A phenylalanine on a β-strand of ThiS, a bacterial protein of thiamine biosynthesis, lay at the site addressed by an 88-residue helical minibinder. All structures and binding outcomes described here were predicted computationally, and none was measured in an assay.

Target sequence: MHITINDSPLELTEDVSLFDVLTRLNHPVQGVAVAVNHTIVPKTAWQTHQLHHGDSVLIFQAIAGG

Starting binder sequence: NNAGMTRREEIEEARRIVEGGARNAEDPGAEAARHRPAPDMTTAELEDLAEDVLEIIRTERSPRIRRILVAIEVYAELELRARRRAAQ

Predicted structure:
């Protein structure tokens, strides 16, 4: 299964939820927004949102001033 | 590049693009206009999204990503305003 995250390709050998991908990338929950195929997926739906071959994921994250 | 635009000017530009509709997938405004909150988001989810997006915009340096974030904020604000009006 092939998806993109922030325009970078990612190969997956199994079906995964959006939450699984974000967890593997060690992303925080605060100050984050995520779009799949141009639609924002609310944080409450991350665990149930299944990713499919060809999905485009954009992760928007606030950068701590520092 | 629009690096010198104020936040208000960015929102007004995104509003014009959103209301005019996207006509061409290669147009930067058309790409931004395709990004929308999920139609079944609750009011609380929309409010949380708007707050996060405004925080993210403060440090986002990519003009492409900023246009997308501004479009999302505009769509969320329009939906929230419509819901507040319907509750009156």
């Amino acid at each position: 299964m092939h998806i993109t995250i922030n325009d970078s390709p990612l190969e997956l050998t199994e079906d995964v939820s959006l939450f699984d991908v974000l967890t593997r990338l060690n992303h925080p929950v605060q100050g984050v927004a995520v779009a799949v195929n141009h639609t924002i997926v609310p944080k409450t739906a991350w665990q149930t949102h299944q990713l499919h071959h060809g999905d485009s994921v954009l992760i928007f994250q606030a950068i701590a001033g520092g | 590049n629009n690096a010198g635009m104020t936040r208000r000017e960015e929102i007004e530009e995104a509003r014009r693009i959103v209301e005019g509709g996207a006509r061409n997938a290669e147009d930067p405004g058309a790409e931004a206009a395709r990004h929308r909150p999920a139609p079944d988001m609750t009011t609380a989810e929309l409010e949380d999204l708007a707050e996060d997006v405004l925080e993210i915009i403060r440090t986002e340096r990519s003009p492409r990503i900023r246009r997308i974030l501004v479009a999302i904020e505009v769509y969320a604000e329009l939906e929230l305003r419509a819901r507040r009006r319907a509750a009156q």

That phenylalanine, F60, faced the binder's helix 4. Helix 3 ran past the target's P42, K43 and T44 toward A62 and I63, while a binder loop lay alongside the target's H38 and I40. Each round modified the working design, the best one found up to that point, and was compared with it. Substituted residues always belong to the binder, and the residues they touch to the target.

Round 1 introduced E45Y/L49F in helix 3, where E45 lay against P42 and hydrogen-bonded to T44, and L49 touched I40. Engineered into the working design, the pair greatly loosened predicted binding. The variant could not be placed reliably on the target, although two aromatic rings may simply have been too bulky for this face.

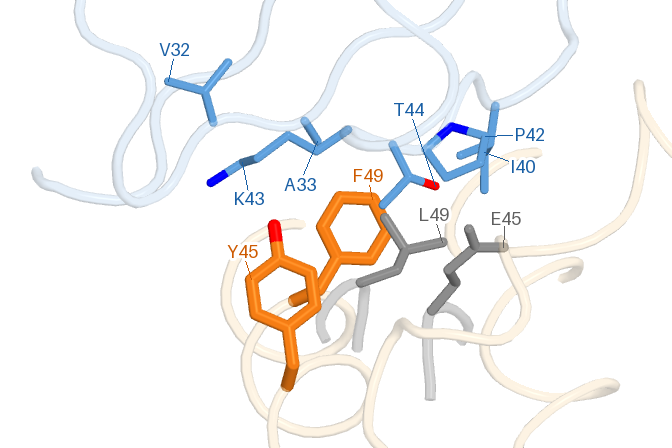
L49F and E45Y beside the target's I40, P42 and T44, with old side chains gray, new ones orange and target residues blue. Each close-up shows one of several predicted models, with close polar atoms joined by dashes; the text counts only contacts that most of the models share.

Round 2 tested A38S/I56K/I72G. The backbone of loop residue A38 hydrogen-bonded to I40, I56 in helix 3 nestled among G31, V32, F60, Q61 and A62, and I72 in helix 4 touched I40 and F60. The predicted effect was much weaker binding, and no dependable complex emerged. Placing a charge in a largely nonpolar site and removing a hydrophobic side chain could both have been costly.

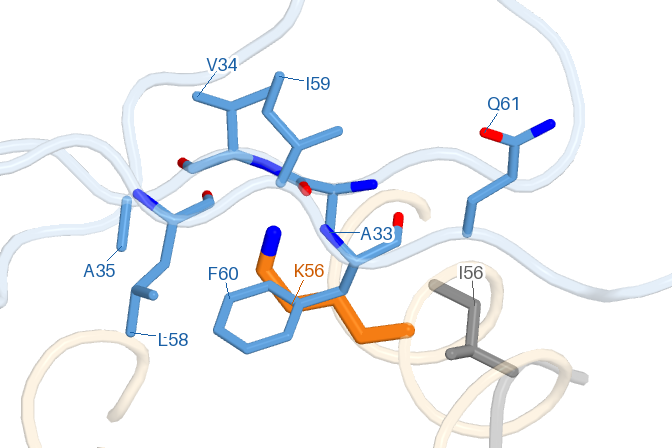
I56K, laid onto the earlier design's pose, near the target's A33, F60 and Q61.

In round 3, R34N/L69E replaced a helix 2 arginine resting against H38 and a helix 4 leucine resting against F60. Predicted binding after these substitutions was far weaker. The binder's position was uncertain, but a carboxylate would be a poor partner for the phenyl ring.

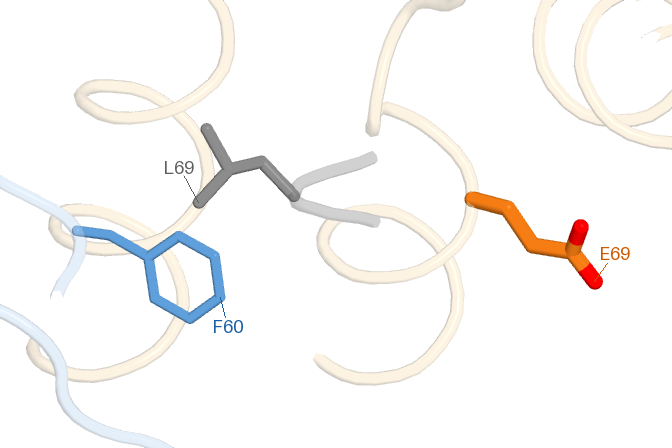
L69E, laid onto the earlier design's pose, with the target's F60.

Round 4 combined R34H/E45I/R64S. R34 touched H38, E45 met P42 and T44, and R64 in helix 4 formed a salt bridge with D7. Modeling suggested that the combination loosened binding severely. It gave no trustworthy arrangement, though isoleucine could not have supplied the hydrogen bond to T44, nor serine the salt bridge.

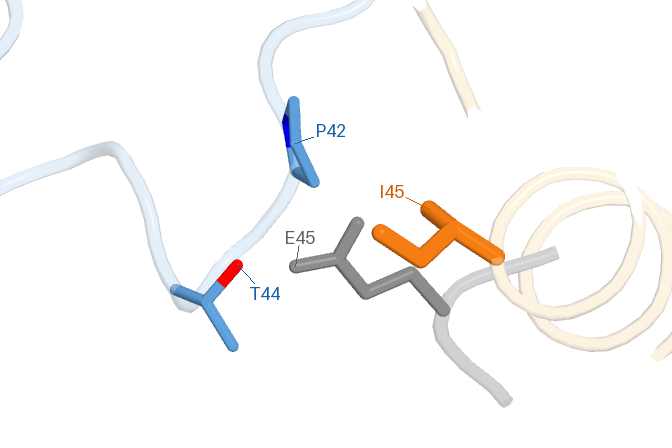
E45I next to the target's P42 and T44.

Round 5 made D52Y/I56V/R64Y, altering the salt-bridge partners of K43 and D7 and the isoleucine beside V32 and F60. Here computed binding went down sharply. The docking was unresolved, and exchanging both charged residues for tyrosine is one plausible cause.

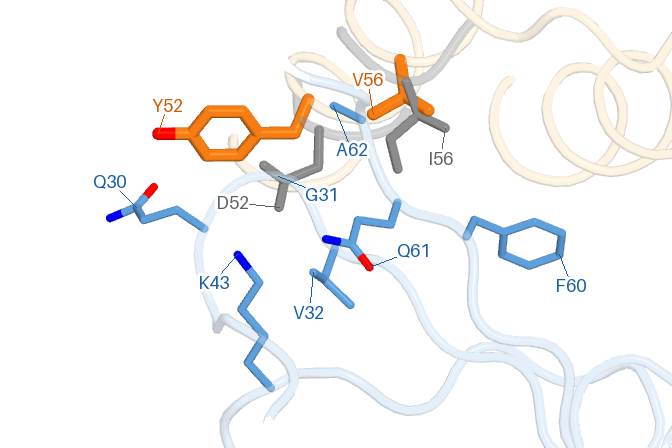
I56V and D52Y, laid onto the earlier design's pose, near the target's V32, K43 and F60.

Round 6 introduced R34P/H35F. Both original residues leaned on H38, and H35, in the loop, also hydrogen-bonded to it. Built into the working design, the pair loosened predicted binding. P34 only grazed H38, whereas F35 reached A35, H38 and L58 but could not form the hydrogen bond. The broader nonpolar contact apparently failed to repay that loss, or any strain from proline in helix 2.

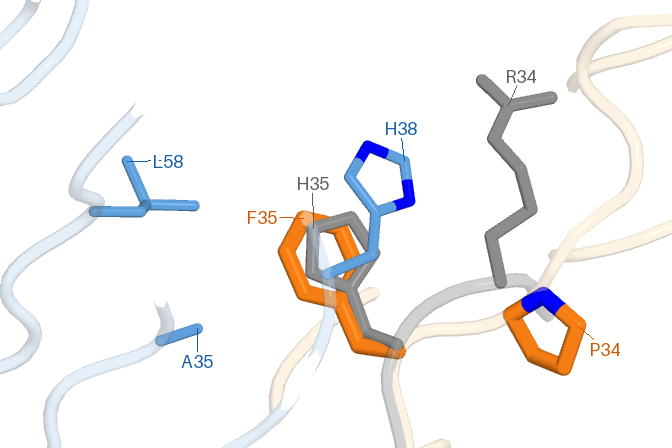
H35F and R34P with the target's A35, H38 and L58.

Round 7 tested D52W/L69F, at the aspartate paired with K43 and the leucine against F60. The expected effect was a large loss of binding. No credible complex was obtained, perhaps because tryptophan gave up the charge pairing and both replacements demanded more room.

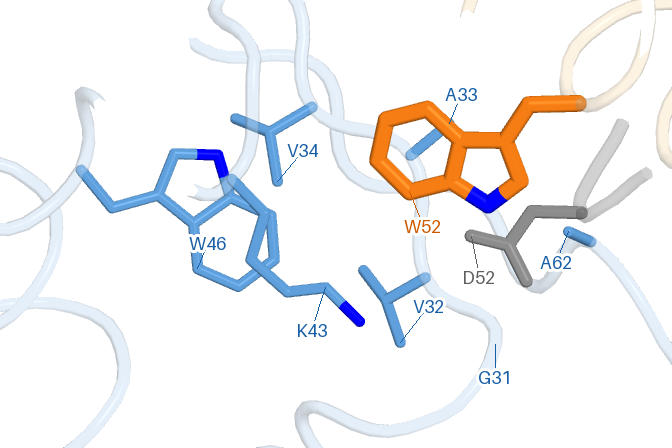
D52W among the target's G31, V32, K43 and W46.

In round 8, H35T/E45D/I56Y changed the hydrogen-bond partners of H38 and T44, along with the isoleucine lying between G31 and F60. Modeled binding afterward was much weaker. T35 touched H38 without a hydrogen bond, and D45 scarcely reached P42 or T44. Y56 hydrogen-bonded to the G31 backbone and met A33 but left V32. Although the binder's M41 gained contact with I40, both salt bridges to K43 disappeared, as did E55's contact with A62, suggesting that the larger ring had displaced helix 3.

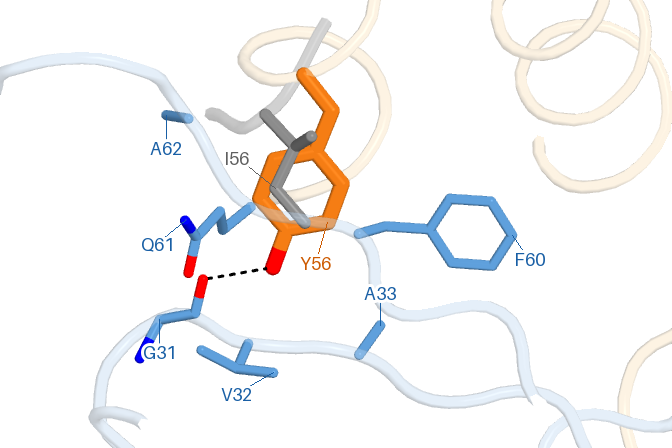
I56Y beside the target's G31, V32, A33 and F60.

Round 9 combined A25P/E45D/A71V. Neither A25, in a loop, nor A71, in helix 4, had a steady target contact, while E45 met P42 and T44. The modeled complex suggested that this set tightened binding, and it became the working design. D45 kept the P42 contact and the T44 hydrogen bond, so aspartate alone probably did not explain round 8. P25 and V71 stayed off the interface. They may have steadied the fold, but the contacts did not account for the gain or single out a substitution.

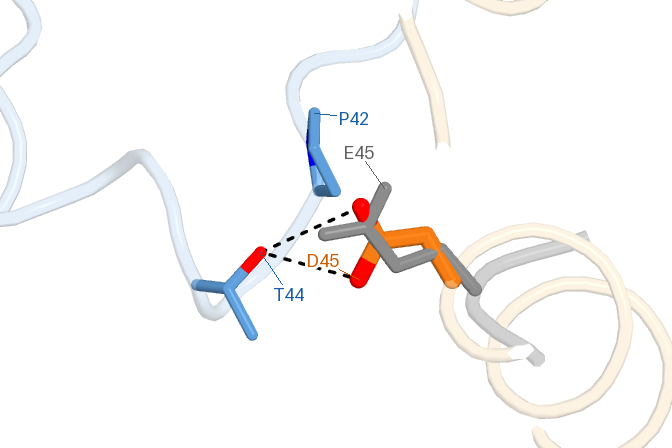
E45D with the target's P42 and T44.

Round 10 made D48S/E55V/I68M. In helix 3, D48 paired with K43 and E55 touched A62, while I68 in helix 4 lay against F60. For this variant, predicted binding went down. M68 retained F60, but S48 had no steady partner, V55 merely brushed G31 and A62, and the binder's R64 lost its salt bridge to D7. The missing charge pairs were a likely cause.

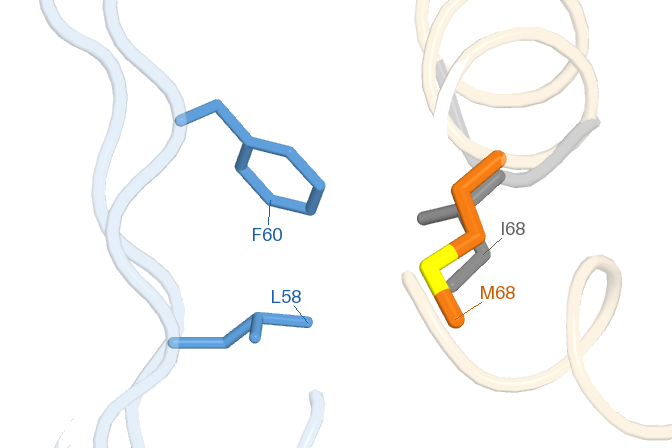
I68M near the target's L58 and F60.

Round 11 introduced H35R/D52N. H35 hydrogen-bonded to H38, and D52, in the current working design, bonded to the G31 backbone as well as pairing with K43. Once incorporated, the substitutions drastically loosened predicted binding, leaving no well-defined complex. Asparagine preserves the size of aspartate without its charge, so the charge may have mattered, although R35 could equally have been responsible.

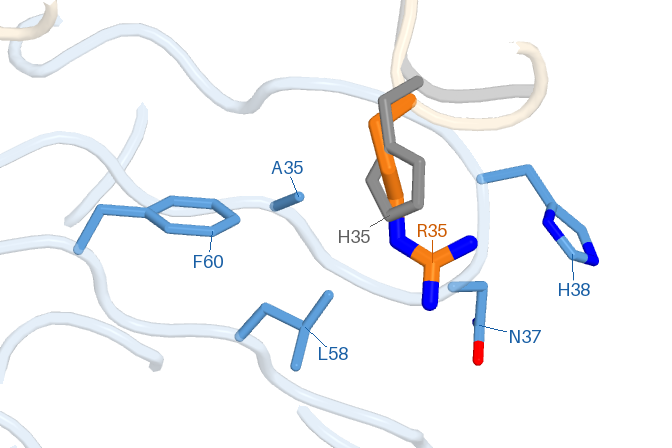
H35R near the target's A35, H38 and L58.

Round 12 tested H35Q/E55D/T59R. H35 engaged H38, E55 touched A62, and T59 in helix 3 lay against I63 and hydrogen-bonded to its backbone. The computed result was far weaker binding. Q35 preserved both kinds of contact with H38, but the shorter D55 hardly reached A62, and R59 touched I63 without the hydrogen bond. This suggested a poorer hold at that end of helix 3.

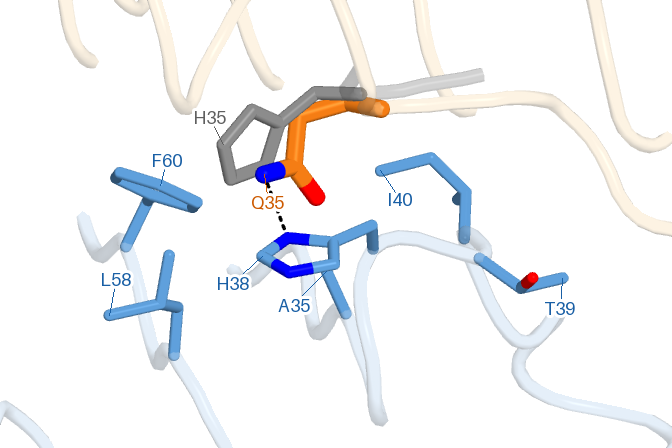
H35Q beside the target's H38, T39 and I40.

In round 13, A38Y/I56V/R64Y altered the loop residue backbone-bonded to I40, the isoleucine spanning G31 and F60, and the partner of D7. Binding was then predicted to be much weaker. Y38 made only glancing contact with I40, V56 lost G31 and V32, and Y64 found no steady partner. The binder's R34 lost its contact with H38, and H35 and R36 their hydrogen bonds to it, while E31 moved against H38 and P37 against T39 and I40. The loop appeared to have shifted, possibly to accommodate the tyrosine.

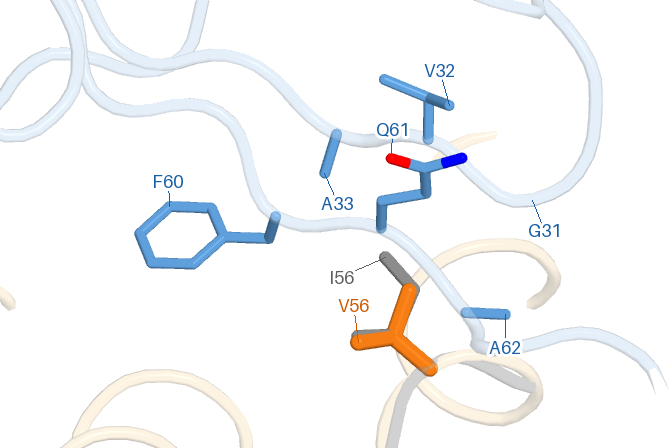
I56V with the target's G31, V32, F60 and A62.

Round 14 combined T59I/I68Y, replacing the threonine bonded to the I63 backbone and an isoleucine against F60. The modeled complex indicated considerably looser binding. I59 touched A62 and I63, and both Y68 and the binder's H35 reached L58. However, the hydrogen bond to I63 was gone, as was the backbone bond from the binder's A38 to I40. As in round 6, added nonpolar contact did not seem to compensate for lost hydrogen bonds.

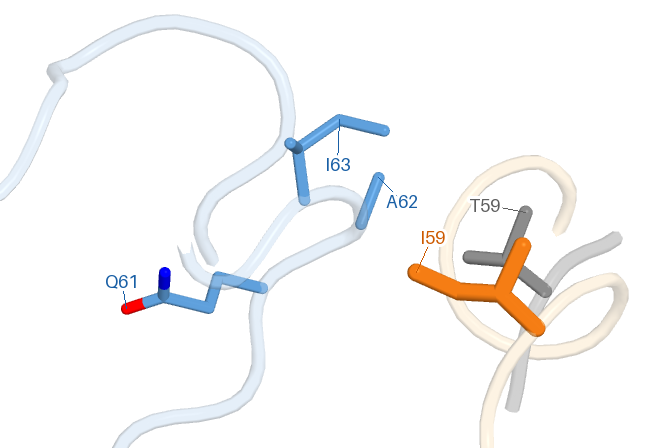
T59I next to the target's Q61, A62 and I63.

Round 15 made R34N/H35Q/D45M, at the two side chains meeting H38 and the aspartate meeting P42 and T44. In this case computed binding fell steeply. N34 still touched H38, Q35 kept only the hydrogen bond to it, and M45 retained P42 but not the bond to T44. These modest losses may have added up, but they did not fully explain the size of the drop.

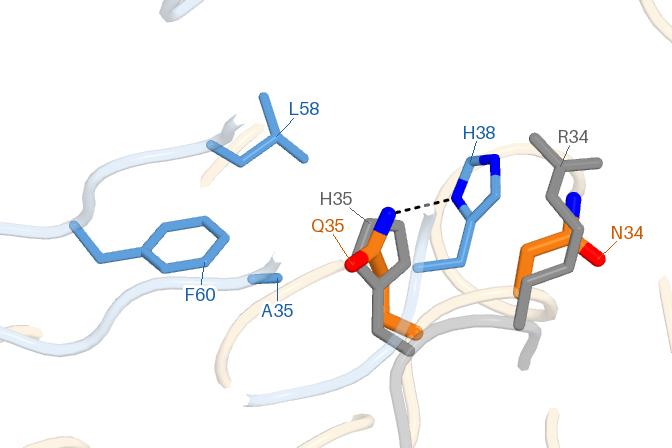
H35Q and R34N near the target's A35, H38 and L58.

Round 16 introduced M5R/H35Q/V70F. M5, in a loop, and V70, in helix 4, had no steady target contact, whereas H35 engaged H38. Added to the working design, the set greatly loosened predicted binding. Q35 maintained its contacts and the other two remained off the interface, yet the backbone bonds from the binder's R36 and A38 to the target's H38 and I40 all vanished. Those bonds had survived H35Q in rounds 12 and 15, so R5 or F70 may have disturbed the loop indirectly.

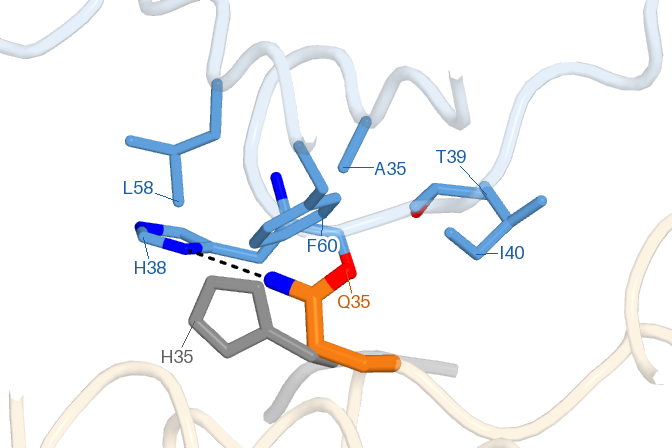
H35Q with the target's H38, T39 and I40.

Round 17 tested D45E/L69F, at the aspartate bonded to T44 and the leucine against F60. The predicted consequence was much weaker binding. E45 recovered its original contacts, and F69 touched A33 and F60, but the binder's I68 and I72 both lost F60. The ring probably crowded out its neighbors, consistent with round 7, although the reversal at position 45 could also have contributed.

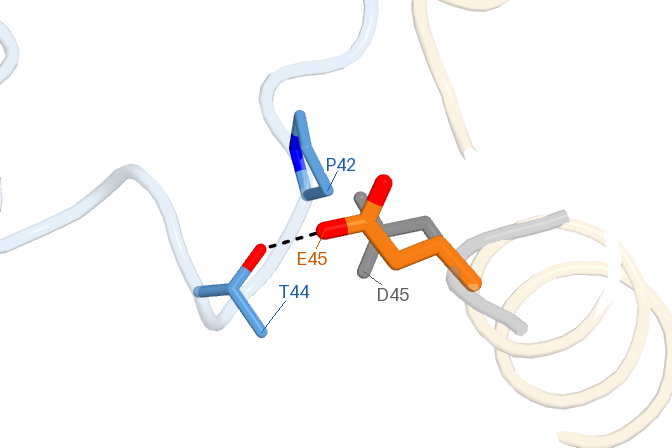
D45E beside the target's P42 and T44.

In round 18, E19R/Y75R changed residues in helices 1 and 4 that had no steady contact with the target. Predicted binding afterward was stronger, and the variant became the working design. Neither arginine engaged the target, though the binder's M41 gained contact with I40. A slight repositioning or added attraction to the net acidic target might have helped, but the contacts offered little explanation.

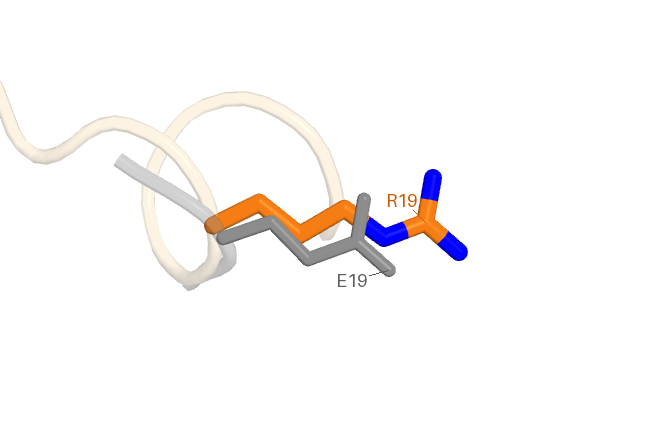
E19R, with no target residue close enough to be drawn.

Round 19 combined R36M/I56L/L69A. Loop residue R36 bonded through its backbone to H38 and I40, I56 lay among G31, V32, F60, Q61 and A62, and L69 touched F60. Modeling pointed to far looser binding. M36 kept the backbone bonds, but L56 retained only F60 and Q61, A69 had no steady contact, and the binder's T59 lost I63 entirely. Leucine's different branching and alanine's small size probably left the nonpolar patch poorly filled.

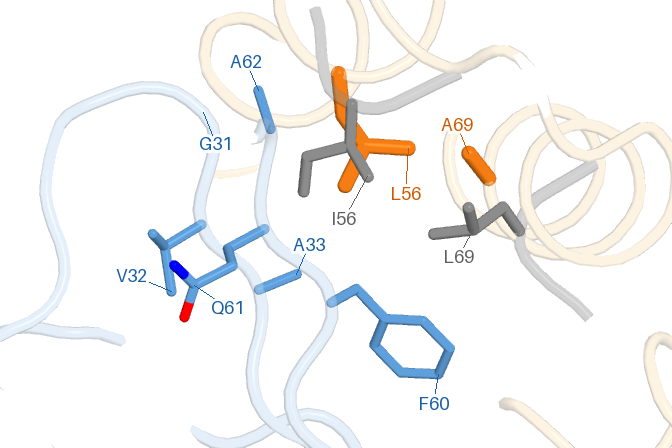
I56L and L69A near the target's V32, F60, Q61 and A62.

The best design overall came from round 18 and carried E19R/A25P/E45D/A71V/Y75R. It was predicted to bind far better than the starting design, with a confidently modeled interface in which R34, rather than H35, supplied the side-chain hydrogen bond to H38.

Final binder sequence: NNAGMTRREEIEEARRIVRGGARNPEDPGAEAARHRPAPDMTTADLEDLAEDVLEIIRTERSPRIRRILVVIEVRAELELRARRRAAQ

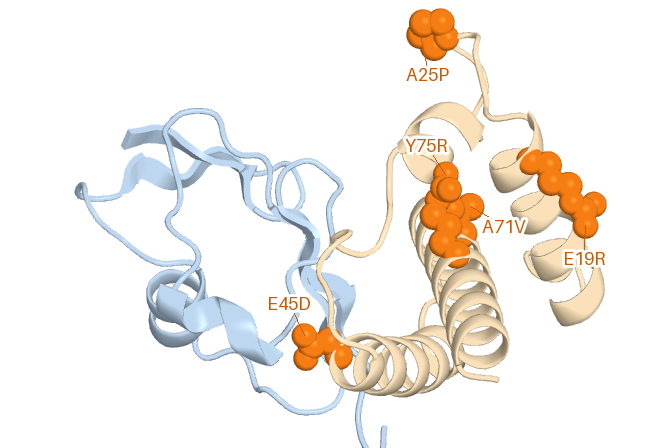
The whole final complex, with the target pale blue, the binder pale orange and side chains that differ from the start as orange spheres.

Since every round changed several residues, preferences at single positions remained inferences. The predictions favored medium-sized aliphatic side chains around the target's F60 and I40, supplied by the binder's L49, I56, I65, I68, L69 and I72. Isoleucine at 56 and leucine at 69 were retained over every alternative tried, whether larger, smaller or charged. Around this core, the predictions favored acidic residues at binder positions 48 and 52 for K43, a short acid at 45 for T44, glutamate at 55 against A62, threonine at 59 for the I63 backbone, and arginine at 64 for D7. In and beside the loop, they favored R34 and H35 against the target's H38, with a small residue at 38 and intact backbone bonds from positions 36 and 38.

The changes to avoid, on this evidence, were aromatic or charged replacements in the core, removal of the salt bridges, and exchange of hydrogen bonds for extra nonpolar contact. Both predicted gains preserved the interface chemistry and mostly altered residues outside it, although round 16 suggested that such positions could also unsettle the loop.